Biochemist: How does a nanobody grip a surface crowded with acids, lysines and other polar groups that water already solvates well? That is the problem at this site on human ENPP4.

The target sequence is: LPPKLLLVSFDGFRADYLKNYEFPHLQNFIKEGVLVEHVKNVFITKTFPNHYSIVTGLYEESHGIVANSMYDAVTKKHFSDSNDKDPFWWNEAVPIWVTNQLQENRSSAAAMWPGTDVPIHDTISSYFMNYNSSVSFEERLNNITMWLNNSNPPVTFATLYWEEPDASGHKYGPEDKENMSRVLKKIDDLIGDLVQRLKMLGLWENLNVIITSDHGMTQCSQDRLINLDSCIDHSYYTLIDLSPVAAILPKINRTEVYNKLKNCSPHMNVYLKEDIPNRFYYQHNDRIQPIILVADEGWTIVLNESSQKLGDHGYDNSLPSMHPFLAAHGPAFHKGYKHSTINIVDIYPMMCHILGLKPHPNNGTFGHTKCLLVDQWCI

The starting nanobody is: QVQLVESGGGLVQPGGSLRLSCVASGFTFSAYDFTAIGWFRQAPGKEREGLSDIQGRSESHVSYSDSVKGRFTISRDNAKNTVYLQMNSLKPEDTAVYYCAAGKYVVKSDEFTYDYWGQGTQVTVSS

Backbone model:
Amino acid sequence: LPPKLLLVSFDGFRADYLKNYEFPHLQNFIKEGVLVEHVKNVFITKTFPNHYSIVTGLYEESHGIVANSMYDAVTKKHFSDSNDKDPFWWNEAVPIWVTNQLQENRSSAAAMWPGTDVPIHDTISSYFMNYNSSVSFEERLNNITMWLNNSNPPVTFATLYWEEPDASGHKYGPEDKENMSRVLKKIDDLIGDLVQRLKMLGLWENLNVIITSDHGMTQCSQDRLINLDSCIDHSYYTLIDLSPVAAILPKINRTEVYNKLKNCSPHMNVYLKEDIPNRFYYQHNDRIQPIILVADEGWTIVLNESSQKLGDHGYDNSLPSMHPFLAAHGPAFHKGYKHSTINIVDIYPMMCHILGLKPHPNNGTFGHTKCLLVDQWCI
Amino acid sequence: QVQLVESGGGLVQPGGSLRLSCVASGFTFSAYDFTAIGWFRQAPGKEREGLSDIQGRSESHVSYSDSVKGRFTISRDNAKNTVYLQMNSLKPEDTAVYYCAAGKYVVKSDEFTYDYWGQGTQVTVSS
């Protein structure tokens, strides 16, 4: 019987929420499985890029989903709400659900994971939901468990995505203990529902389950705004993305635009594309614009108006506030093991190993995760 | 067809109270996750200001702007498909047209986008 894996993401689940709030259901899940306390994600620390990095094992420059808002100068295409389903954007990599379902007698299923409602390399997840934030967690879970239990050929890889605590983190900020406690308690209840449903359906003992996230969240403030309009006339550039990493396409000489921006704020770094720090692995893709602006943690780049957000993400991936966690349970994983740190790109080769898939070339290191797995010698 | 209808505006003295109602039709508000009804206001010559919102399903998630926190309370009655704004300790600067709006959370922008708006109800705070 082929091994089965369910990959779950709770968007914006900052790693230190585990220490600062109570999660009885998640803690029970961890106690009988494994925990990775910090996952170092990829820059930029945004939702679409990091979800695709989890399932491809690639840095953003290599998989081509380099931000939530993008522009391709060769094709003149914009990655937007109306155009995010165009395979053009996703085809620079092969995600694990495609590789999985191309194996003999295997299917893949997805409930809302970014990219799973797109035909990538002419292959769409065998079972999927079109993205719709209004669909309840219960309905997403019902679909996933139905497909895991009743599909032919069998579903061996499934994904499940939920928008919290990211939505509430943006709205309240991670420092709002009262509101975040209520939100995080609800998420823990959903994890309890997930585990109970898998047990009731007889799936729990033979299903590997990973619960992770794409990024964390940091506190923002109306006192920490960078007003881009005060530094440069909007007619000199096209704005592809704004905050906290702005993507700037010059309409005039690039050096002139750079010079107008470089002294705009002491709380913002301005990079020509070739000067982007190598540690970001964020340079070698045509979708990365000629100039990027990177705000300091907790600062917001605005166009002469206030920001509605009290929390945000997208900042430097070395910041602990940008890091999610990973927890896992199932026959492939040890019980009661805690690990300090992995890279988010390491999740892909681990998942390929669990599923018996040959990974495509990627940036992950299997050795970083082998101590989580019962079938690996860890000394 | 989604419709939102505000009521309960009027003239009130400083320090007074009003309760605004927003009746939704064309959808069942409490049935949806990541859907919100919010209250906004716009005084003459000023930009529209978000005041408070409440999300639909399961557990009430509410928020307030600093300008109204402690004075205004958002609530709902699911049986009537109605959202309320209780406005206490009213001040002359609260004078505005008050709107309710319905929207959905948009992951790519990390915010709610409000697409359906009521016609508004006038609130005037003066002696």
């Amino acid at each position: 019987l082929p091994p089965k894996l369910l990959l779950v993401s709770f968007d914006g689940f900052r790693a230190d929420y585990l220490k600062n709030y109570e999660f009885p259901h998640l803690q029970n899940f961890i106690k009988e499985g494994v925990l990775v306390e910090h996952v170092k994600n990829v820059f930029i620390t945004k939702t679409f890029p990091n979800h695709y990095s989890i399932v491809t094992g690639l840095y953003e420059e290599s998989h081509g989903i380099v931000a939530n808002s993008m522009y391709d100068a060769v094709t003149k295409k914009h990655f937007s709400d109306s155009n995010d389903k165009d395979p053009f954007w996703w085809n620079e990599a092969v995600p694990i659900w495609v590789t999985n379902q191309l194996q003999e007698n295997r299917s893949s299923a997805a409930a809302m994971w970014p990219g799973t409602d797109v035909p990538i390399h002419d292959t769409i997840s065998s079972y999927f939901m079109n993205y719709n934030s209004s669909v309840s967690f219960e309905e997403r879970l019902n679909n996933i468990t139905m497909w895991l239990n009743n599909s032919n050929p069998p579903v061996t890889f499934a994904t499940l995505y939920w928008e919290e605590p990211d939505a509430s983190g943006h709205k309240y900020g991670p420092e709002d203990k009262e509101n975040m406690s209520r939100v995080l308690k609800k998420i823990d209840d959903l994890i309890g529902d997930l585990v109970q449903r898998l047990k009731m359906l007889g799936l729990w003992e033979n299903l590997n389950v990973i619960i992770t996230s794409d990024h964390g969240m940091t506190q923002c403030s109306q006192d920490r705004l960078i007003n881009l309009d005060s530094c440069i006339d909007h007619s000199y550039y096209t704005l592809i993305d704004l905050s906290p990493v702005a993507a700037i396409l010059p309409k005039i000489n690039r050096t002139e635009v750079y010079n107008k921006l470089k002294n705009c704020s002491p709380h913002m770094n301005v990079y020509l594309k070739e000067d982007i720090p190598n540690r970001f692995y964020y340079q070698h893709n045509d979708r990365i614009q000629p100039i990027i602006l990177v705000a300091d943690e907790g600062w917001t780049i605005v166009l002469n108006e206030s920001s509605q957000k009290l929390g945000d993400h997208g900042y430097d991936n070395s910041l602990p506030s940008m890091h999610p966690f990973l927890a896992a349970h199932g026959p492939a994983f040890h019980k009661g093991y805690k690990h300090s740190t992995i890279n988010i790109v390491d999740i892909y080769p681990m998942m390929c190993h669990i599923l018996g898939l040959k990974p495509h070339p990627n940036n992950g290191t299997f050795g970083h995760t082998k101590c989580l797995l019962v079938d690996q010698w860890c000394i | 067809q989604v419709q939102l209808v505000e009521s309960g505006g009027g003239l009130v003295q400083p320090g007074g109270s009003l309760r605004l109602s927003c009746v939704a039709s064309g959808f069942t508000f409490s049935a949806y996750d990541f859907t919100a009804i919010g209250w906004f206001r716009q005084a003459p010559g000023k930009e529209r200001e978000g005041l408070s919102d409440i999300q639909g399903r399961s557990e009430s998630h509410v928020s307030y702007s600093d300008s109204v926190k402690g004075r205004f309370t958002i609530s709902r009655d699911n049986a009537k498909n109605t959202v309320y704004l209780q406005m206490n300790s009213l001040k002359p600067e609260d004078t505005a047209v008050y709107y309710c709006a319905a929207g959905k959370y948009v992951v790519k922008s990390d915010e709610f986008t409000y697409d359906y708006w009521g016609q508004g109800t006038q609130v005037t705070v003066s002696s």

Structural biologist: It has to replace the water it displaces with suitable partners. All the structures and binding effects we discuss are predicted, and none is measured. Numbering runs sequentially along each chain, without an antibody scheme.

Biochemist: What does Gln55Tyr in CDR2 do?

Structural biologist: The variant scores far above the start and becomes the current lead. Gln55 only grazes target Lys171, whereas the tyrosine lies against it and hydrogen-bonds to target Glu164 and Ser168. The ring probably covers the lysine's hydrocarbon stem while the hydroxyl reaches polar partners. Contacts also shift elsewhere, with CDR1 giving up hydrogen bonds to target Ser134.

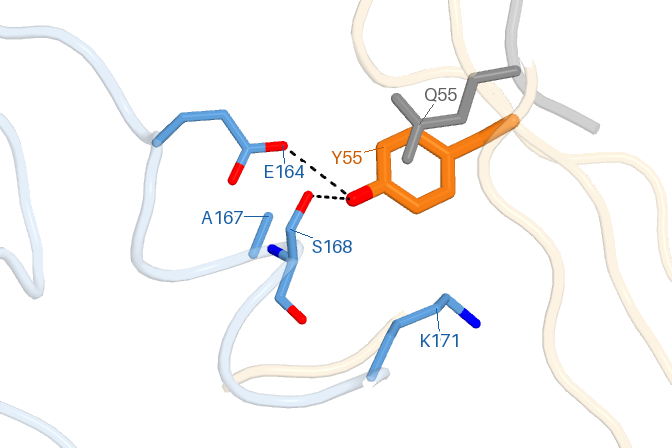
Gln55Tyr, with the old side chain gray, the new one orange, and target Glu164, Ala167, Ser168 and Lys171 blue. Each close-up shows one of several predicted models, with close polar atoms joined by dashes; the text goes by what most predictions agree on, which may be fewer bonds.

Biochemist: And Asp33Thr in CDR1 with Phe112His in CDR3?

Structural biologist: That pair scores far below the current lead. Binder Asp33 rests against target Trp162, and Phe112 against target Lys171, but the variant cannot be placed reliably. Either mutation, or both, could be responsible.

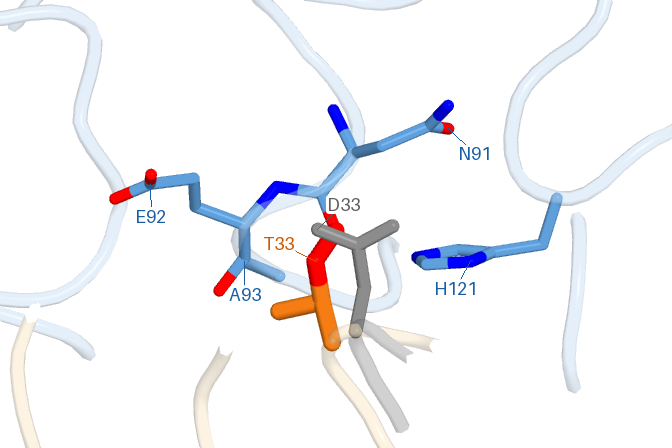
Asp33Thr, with the earlier binder overlaid on the new pose near target Asn91, Glu92, Ala93 and His121.

Biochemist: What about Lys104Glu with Phe112Trp, both in CDR3?

Structural biologist: The modelled interaction gets slightly stronger, and both are carried forward. Position 104 loses its hydrogen bond to target Ser134 and finds no lasting partner. Trp112 keeps the phenylalanine's contact with target Lys171, and also touches Ala167 and hydrogen-bonds to its backbone. Indole offers more surface and an NH donor, which may help, but the two mutations' effects cannot be separated.

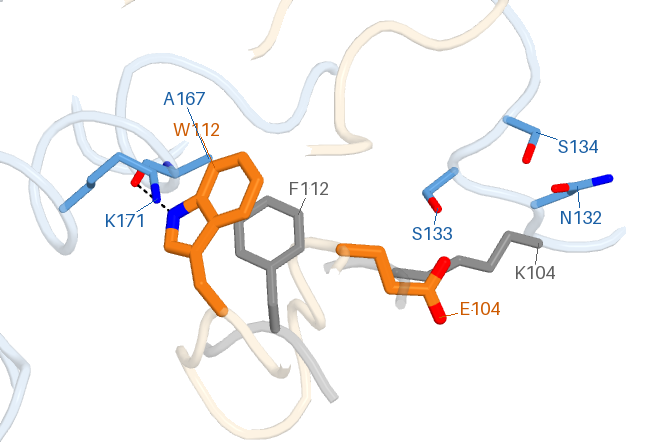
Lys104Glu and Phe112Trp with target Asn132, Ser133, Ser134, Ala167 and Lys171.

Biochemist: How does Tyr105Trp in CDR3 fare?

Structural biologist: It scores about level with the current lead, so tyrosine stays. Both rings contact target Ala167 and His170, but tryptophan trades the hydrogen bond to target Asp166 for packing against Glu163. The gain and loss may roughly cancel.

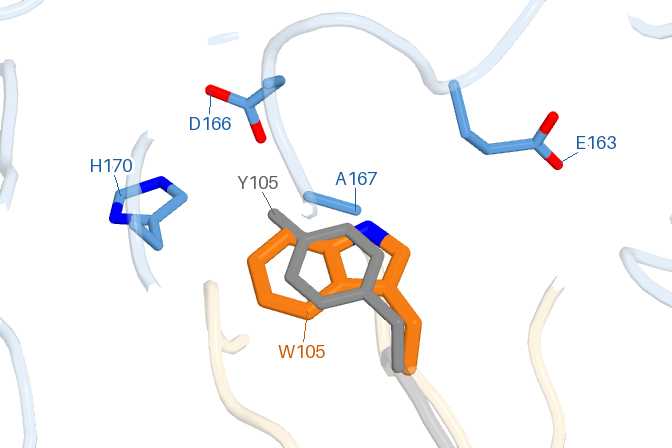
Tyr105Trp beside target Glu163, Asp166, Ala167 and His170.

Biochemist: What happens with Val62His in CDR2?

Structural biologist: Predicted affinity is essentially unchanged, and valine remains. The backbone hydrogen bond to target Tyr172 persists, and another forms to Asn179. An added bond may bring little when it merely replaces one to water.

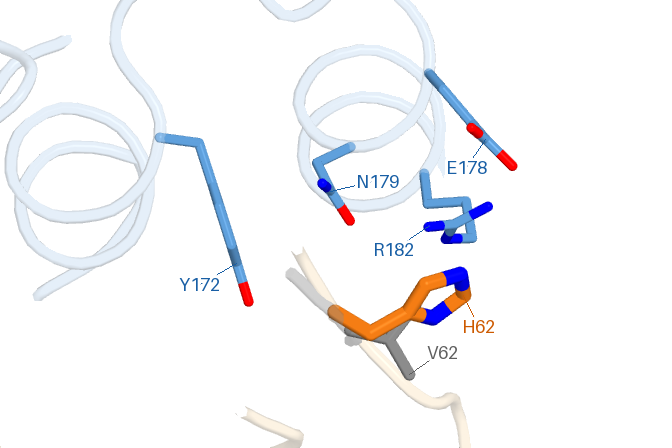
Val62His near target Tyr172, Glu178, Asn179 and Arg182.

Biochemist: And Tyr55His in CDR2?

Structural biologist: It is expected to reduce affinity greatly and is not kept. Tyrosine links target Glu164, Ser168 and Lys171, while the histidine variant has no dependable binding geometry. The shorter, more polar ring may be unable to span those partners.

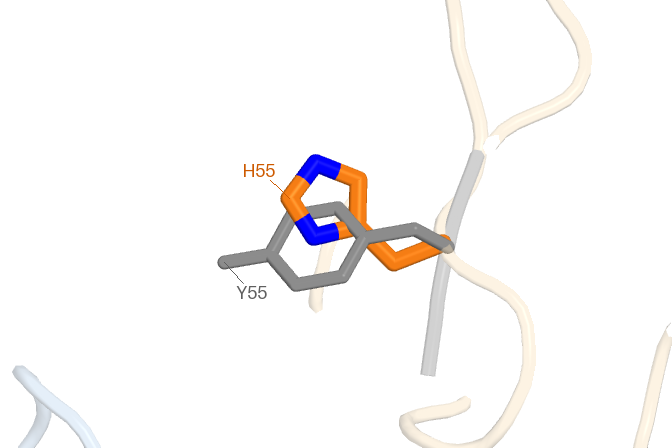
Tyr55His, with the earlier binder overlaid on the new pose and no target residue near enough to draw.

Biochemist: What does Val62Ser give?

Structural biologist: A near tie, leaving the current lead in place. Like histidine, serine keeps the backbone bond to target Tyr172 and adds one to Asn179. Main-chain bonding needs no particular side chain, which may explain why such different residues are tolerated.

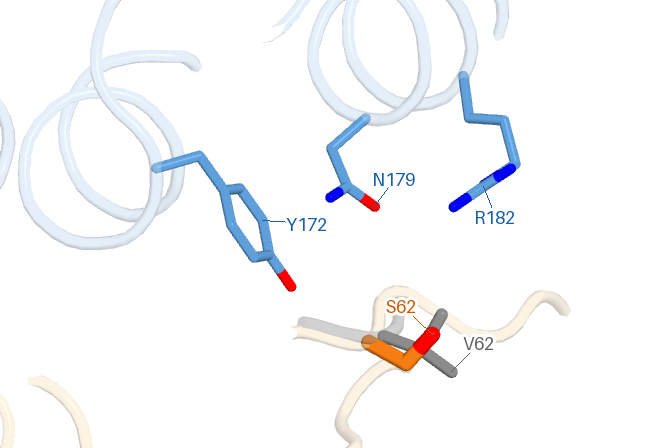
Val62Ser with target Tyr172, Asn179 and Arg182.

Biochemist: And Val62Thr?

Structural biologist: It is superior by the score and becomes the current lead. Threonine makes the same backbone bond to target Tyr172, while binder Tyr55 loses its bond to target Glu164, so the contacts do not explain the gain. Perhaps it helps to combine valine's branched shape with serine's hydroxyl.

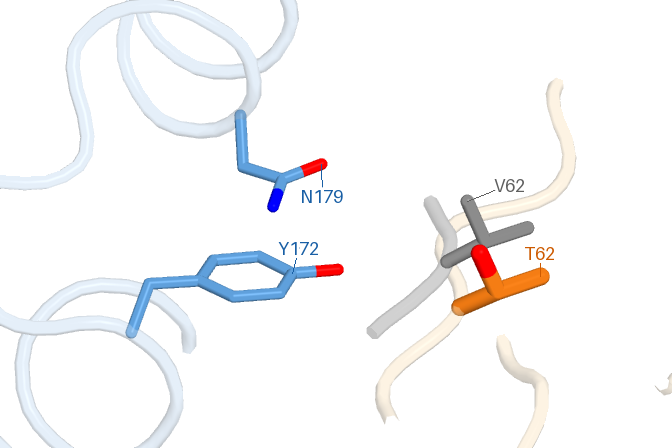
Val62Thr beside target Tyr172 and Asn179.

Biochemist: Next door in CDR2, what about His61Ile?

Structural biologist: The modelled interaction gets weaker, so histidine stays. Histidine touches target Val183, and isoleucine adds Tyr172 and Asn179. However, binder Thr62 loses its backbone bond to target Tyr172, and framework Ser63 leaves target Lys171. The branched side chain may gain its packing by displacing its neighbours.

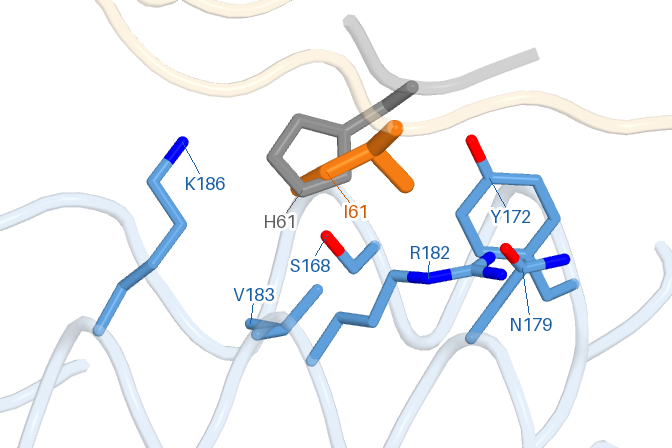
His61Ile among target Tyr172, Asn179, Arg182 and Val183.

Biochemist: How does Asp110Trp in CDR3 compare?

Structural biologist: It is far inferior by the score and is set aside. Aspartate forms a salt bridge with target Lys46 and hydrogen-bonds to His170 and His313. With tryptophan, the nanobody docks differently, placing that residue against another target patch that includes Val94, Val98 and Leu102. A bulky neutral ring probably cannot fit the original polar niche.

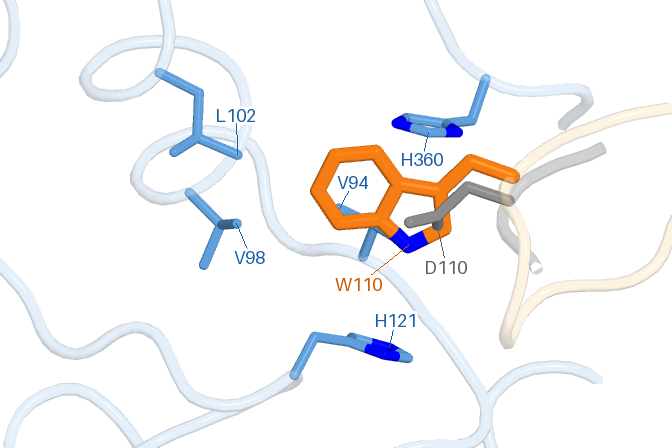
Asp110Trp, with the earlier binder overlaid on the new pose by target Val94, Val98, Leu102, His121 and His360.

Biochemist: What about His61Phe?

Structural biologist: It scores much the same as the current lead and is not adopted. Phenylalanine keeps the contact with target Val183 and adds Arg182. Unlike isoleucine, it preserves binder Thr62's backbone bond, suggesting that a flat ring sits more easily against this target helix.

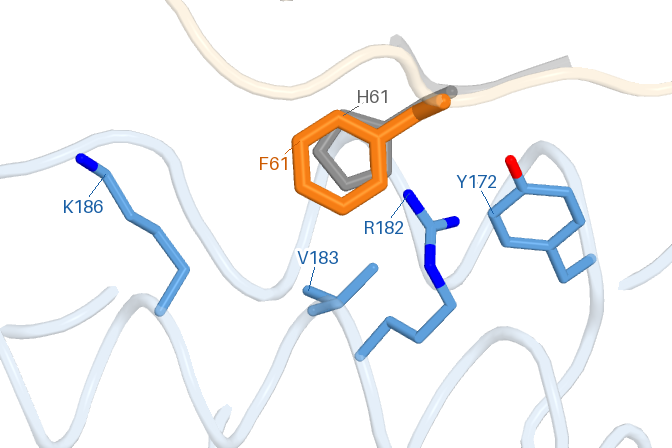
His61Phe with target Tyr172, Arg182, Val183 and Lys186.

Biochemist: And His61Tyr?

Structural biologist: It is expected to enhance affinity slightly and joins the current lead. Tyrosine also extends the packing from target Val183 to Arg182. Its hydroxyl may suit the polar surroundings, but no distinct contact explains why it fares differently from phenylalanine.

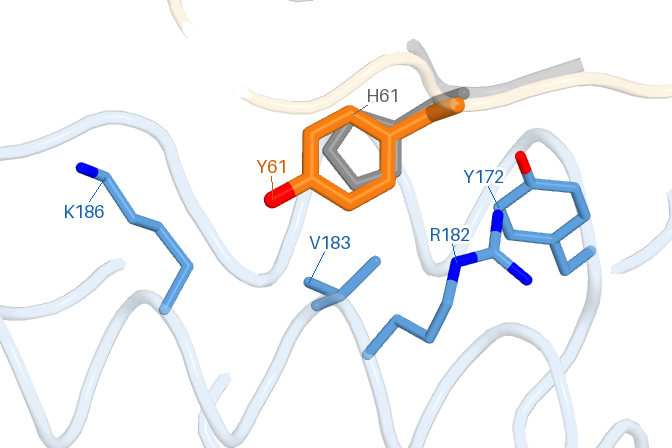
His61Tyr with target Tyr172, Arg182, Val183 and Lys186.

Biochemist: What does Asp110His do?

Structural biologist: It scores below the current lead, so aspartate stays. Histidine hydrogen-bonds to target Lys46 and Asn68, but lacks the salt bridge and only packs against His170 and His313. Binder Lys108 also loses packing with target Phe48 and Asn68. A compact carboxylate seems preferred, even with target Asp166 and Asp312 close by.

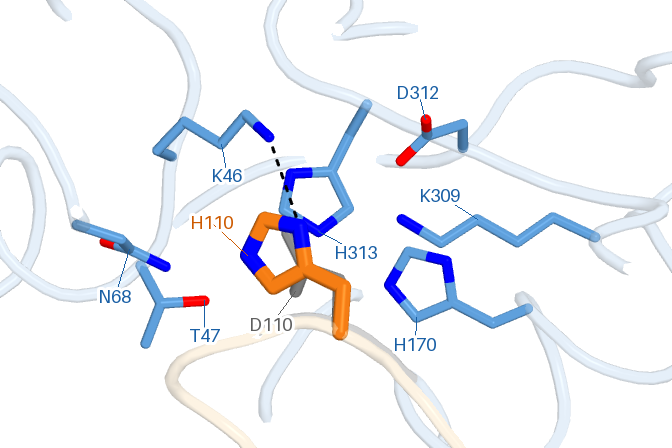
Asp110His among target Lys46, Asn68, His170, Asp312 and His313.

Biochemist: And Val107Phe in CDR3?

Structural biologist: The modelled interaction gets weaker, and valine is retained. Valine touches target Thr47 and Glu163; phenylalanine keeps Thr47 and exchanges Glu163 for Phe48, Tyr131 and Tyr161. Meanwhile, binder Lys108 loses its salt bridge to target Asp84. The larger ring may shift the loop at a cost that outweighs the aromatic contacts.

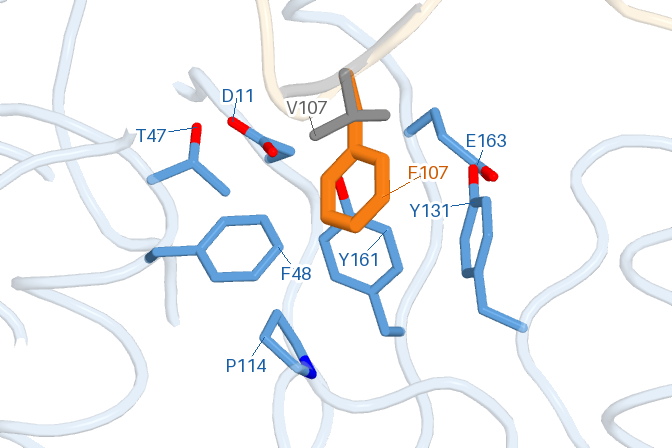
Val107Phe near target Thr47, Phe48, Tyr131, Tyr161 and Glu163.

Biochemist: Which variant ranks highest overall?

Structural biologist: The one carrying Gln55Tyr, His61Tyr, Val62Thr, Lys104Glu and Phe112Trp. It scores far above the start, and its interface is predicted with confidence.

Its sequence is: QVQLVESGGGLVQPGGSLRLSCVASGFTFSAYDFTAIGWFRQAPGKEREGLSDIYGRSESYTSYSDSVKGRFTISRDNAKNTVYLQMNSLKPEDTAVYYCAAGEYVVKSDEWTYDYWGQGTQVTVSS

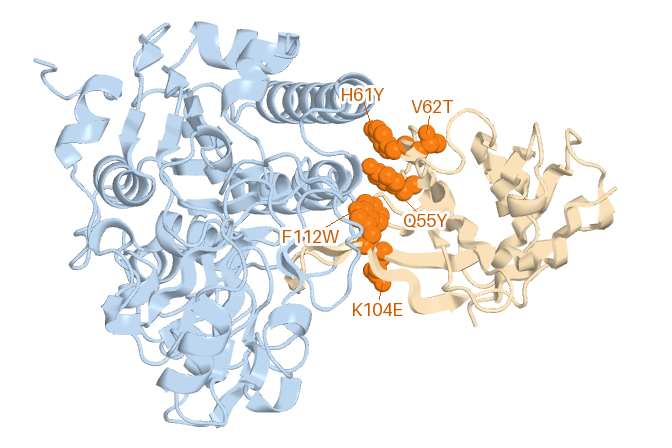
The whole final complex, with the target pale blue, the binder pale orange and side chains that differ from the start as orange spheres.

Biochemist: So what does this target want from a binder?

Structural biologist: The predictions favor aromatic side chains with hydrogen-bonding groups against the target helix bearing Ala167, Ser168 and Lys171. Binder Tyr55 is the clearest case. Position 105 accepts tyrosine or tryptophan, and Trp112 fits the pattern, though it is supported only together with Glu104. In CDR2, they favor threonine at 62 and a ring at 61, with tyrosine marginally ahead.

In CDR3, they favor a small hydrophobic residue at 107 and aspartate at 110, facing target Lys46, His170 and His313. Binder Lys108 pairs with target Asp84, and binder Asp33 and Phe34 cover target Trp162, although no variant isolates their contributions. The predictions argue against histidine at 55, the Thr33 and His112 combination, rings at 110, and extra packing that costs a neighbour its hydrogen bond or salt bridge.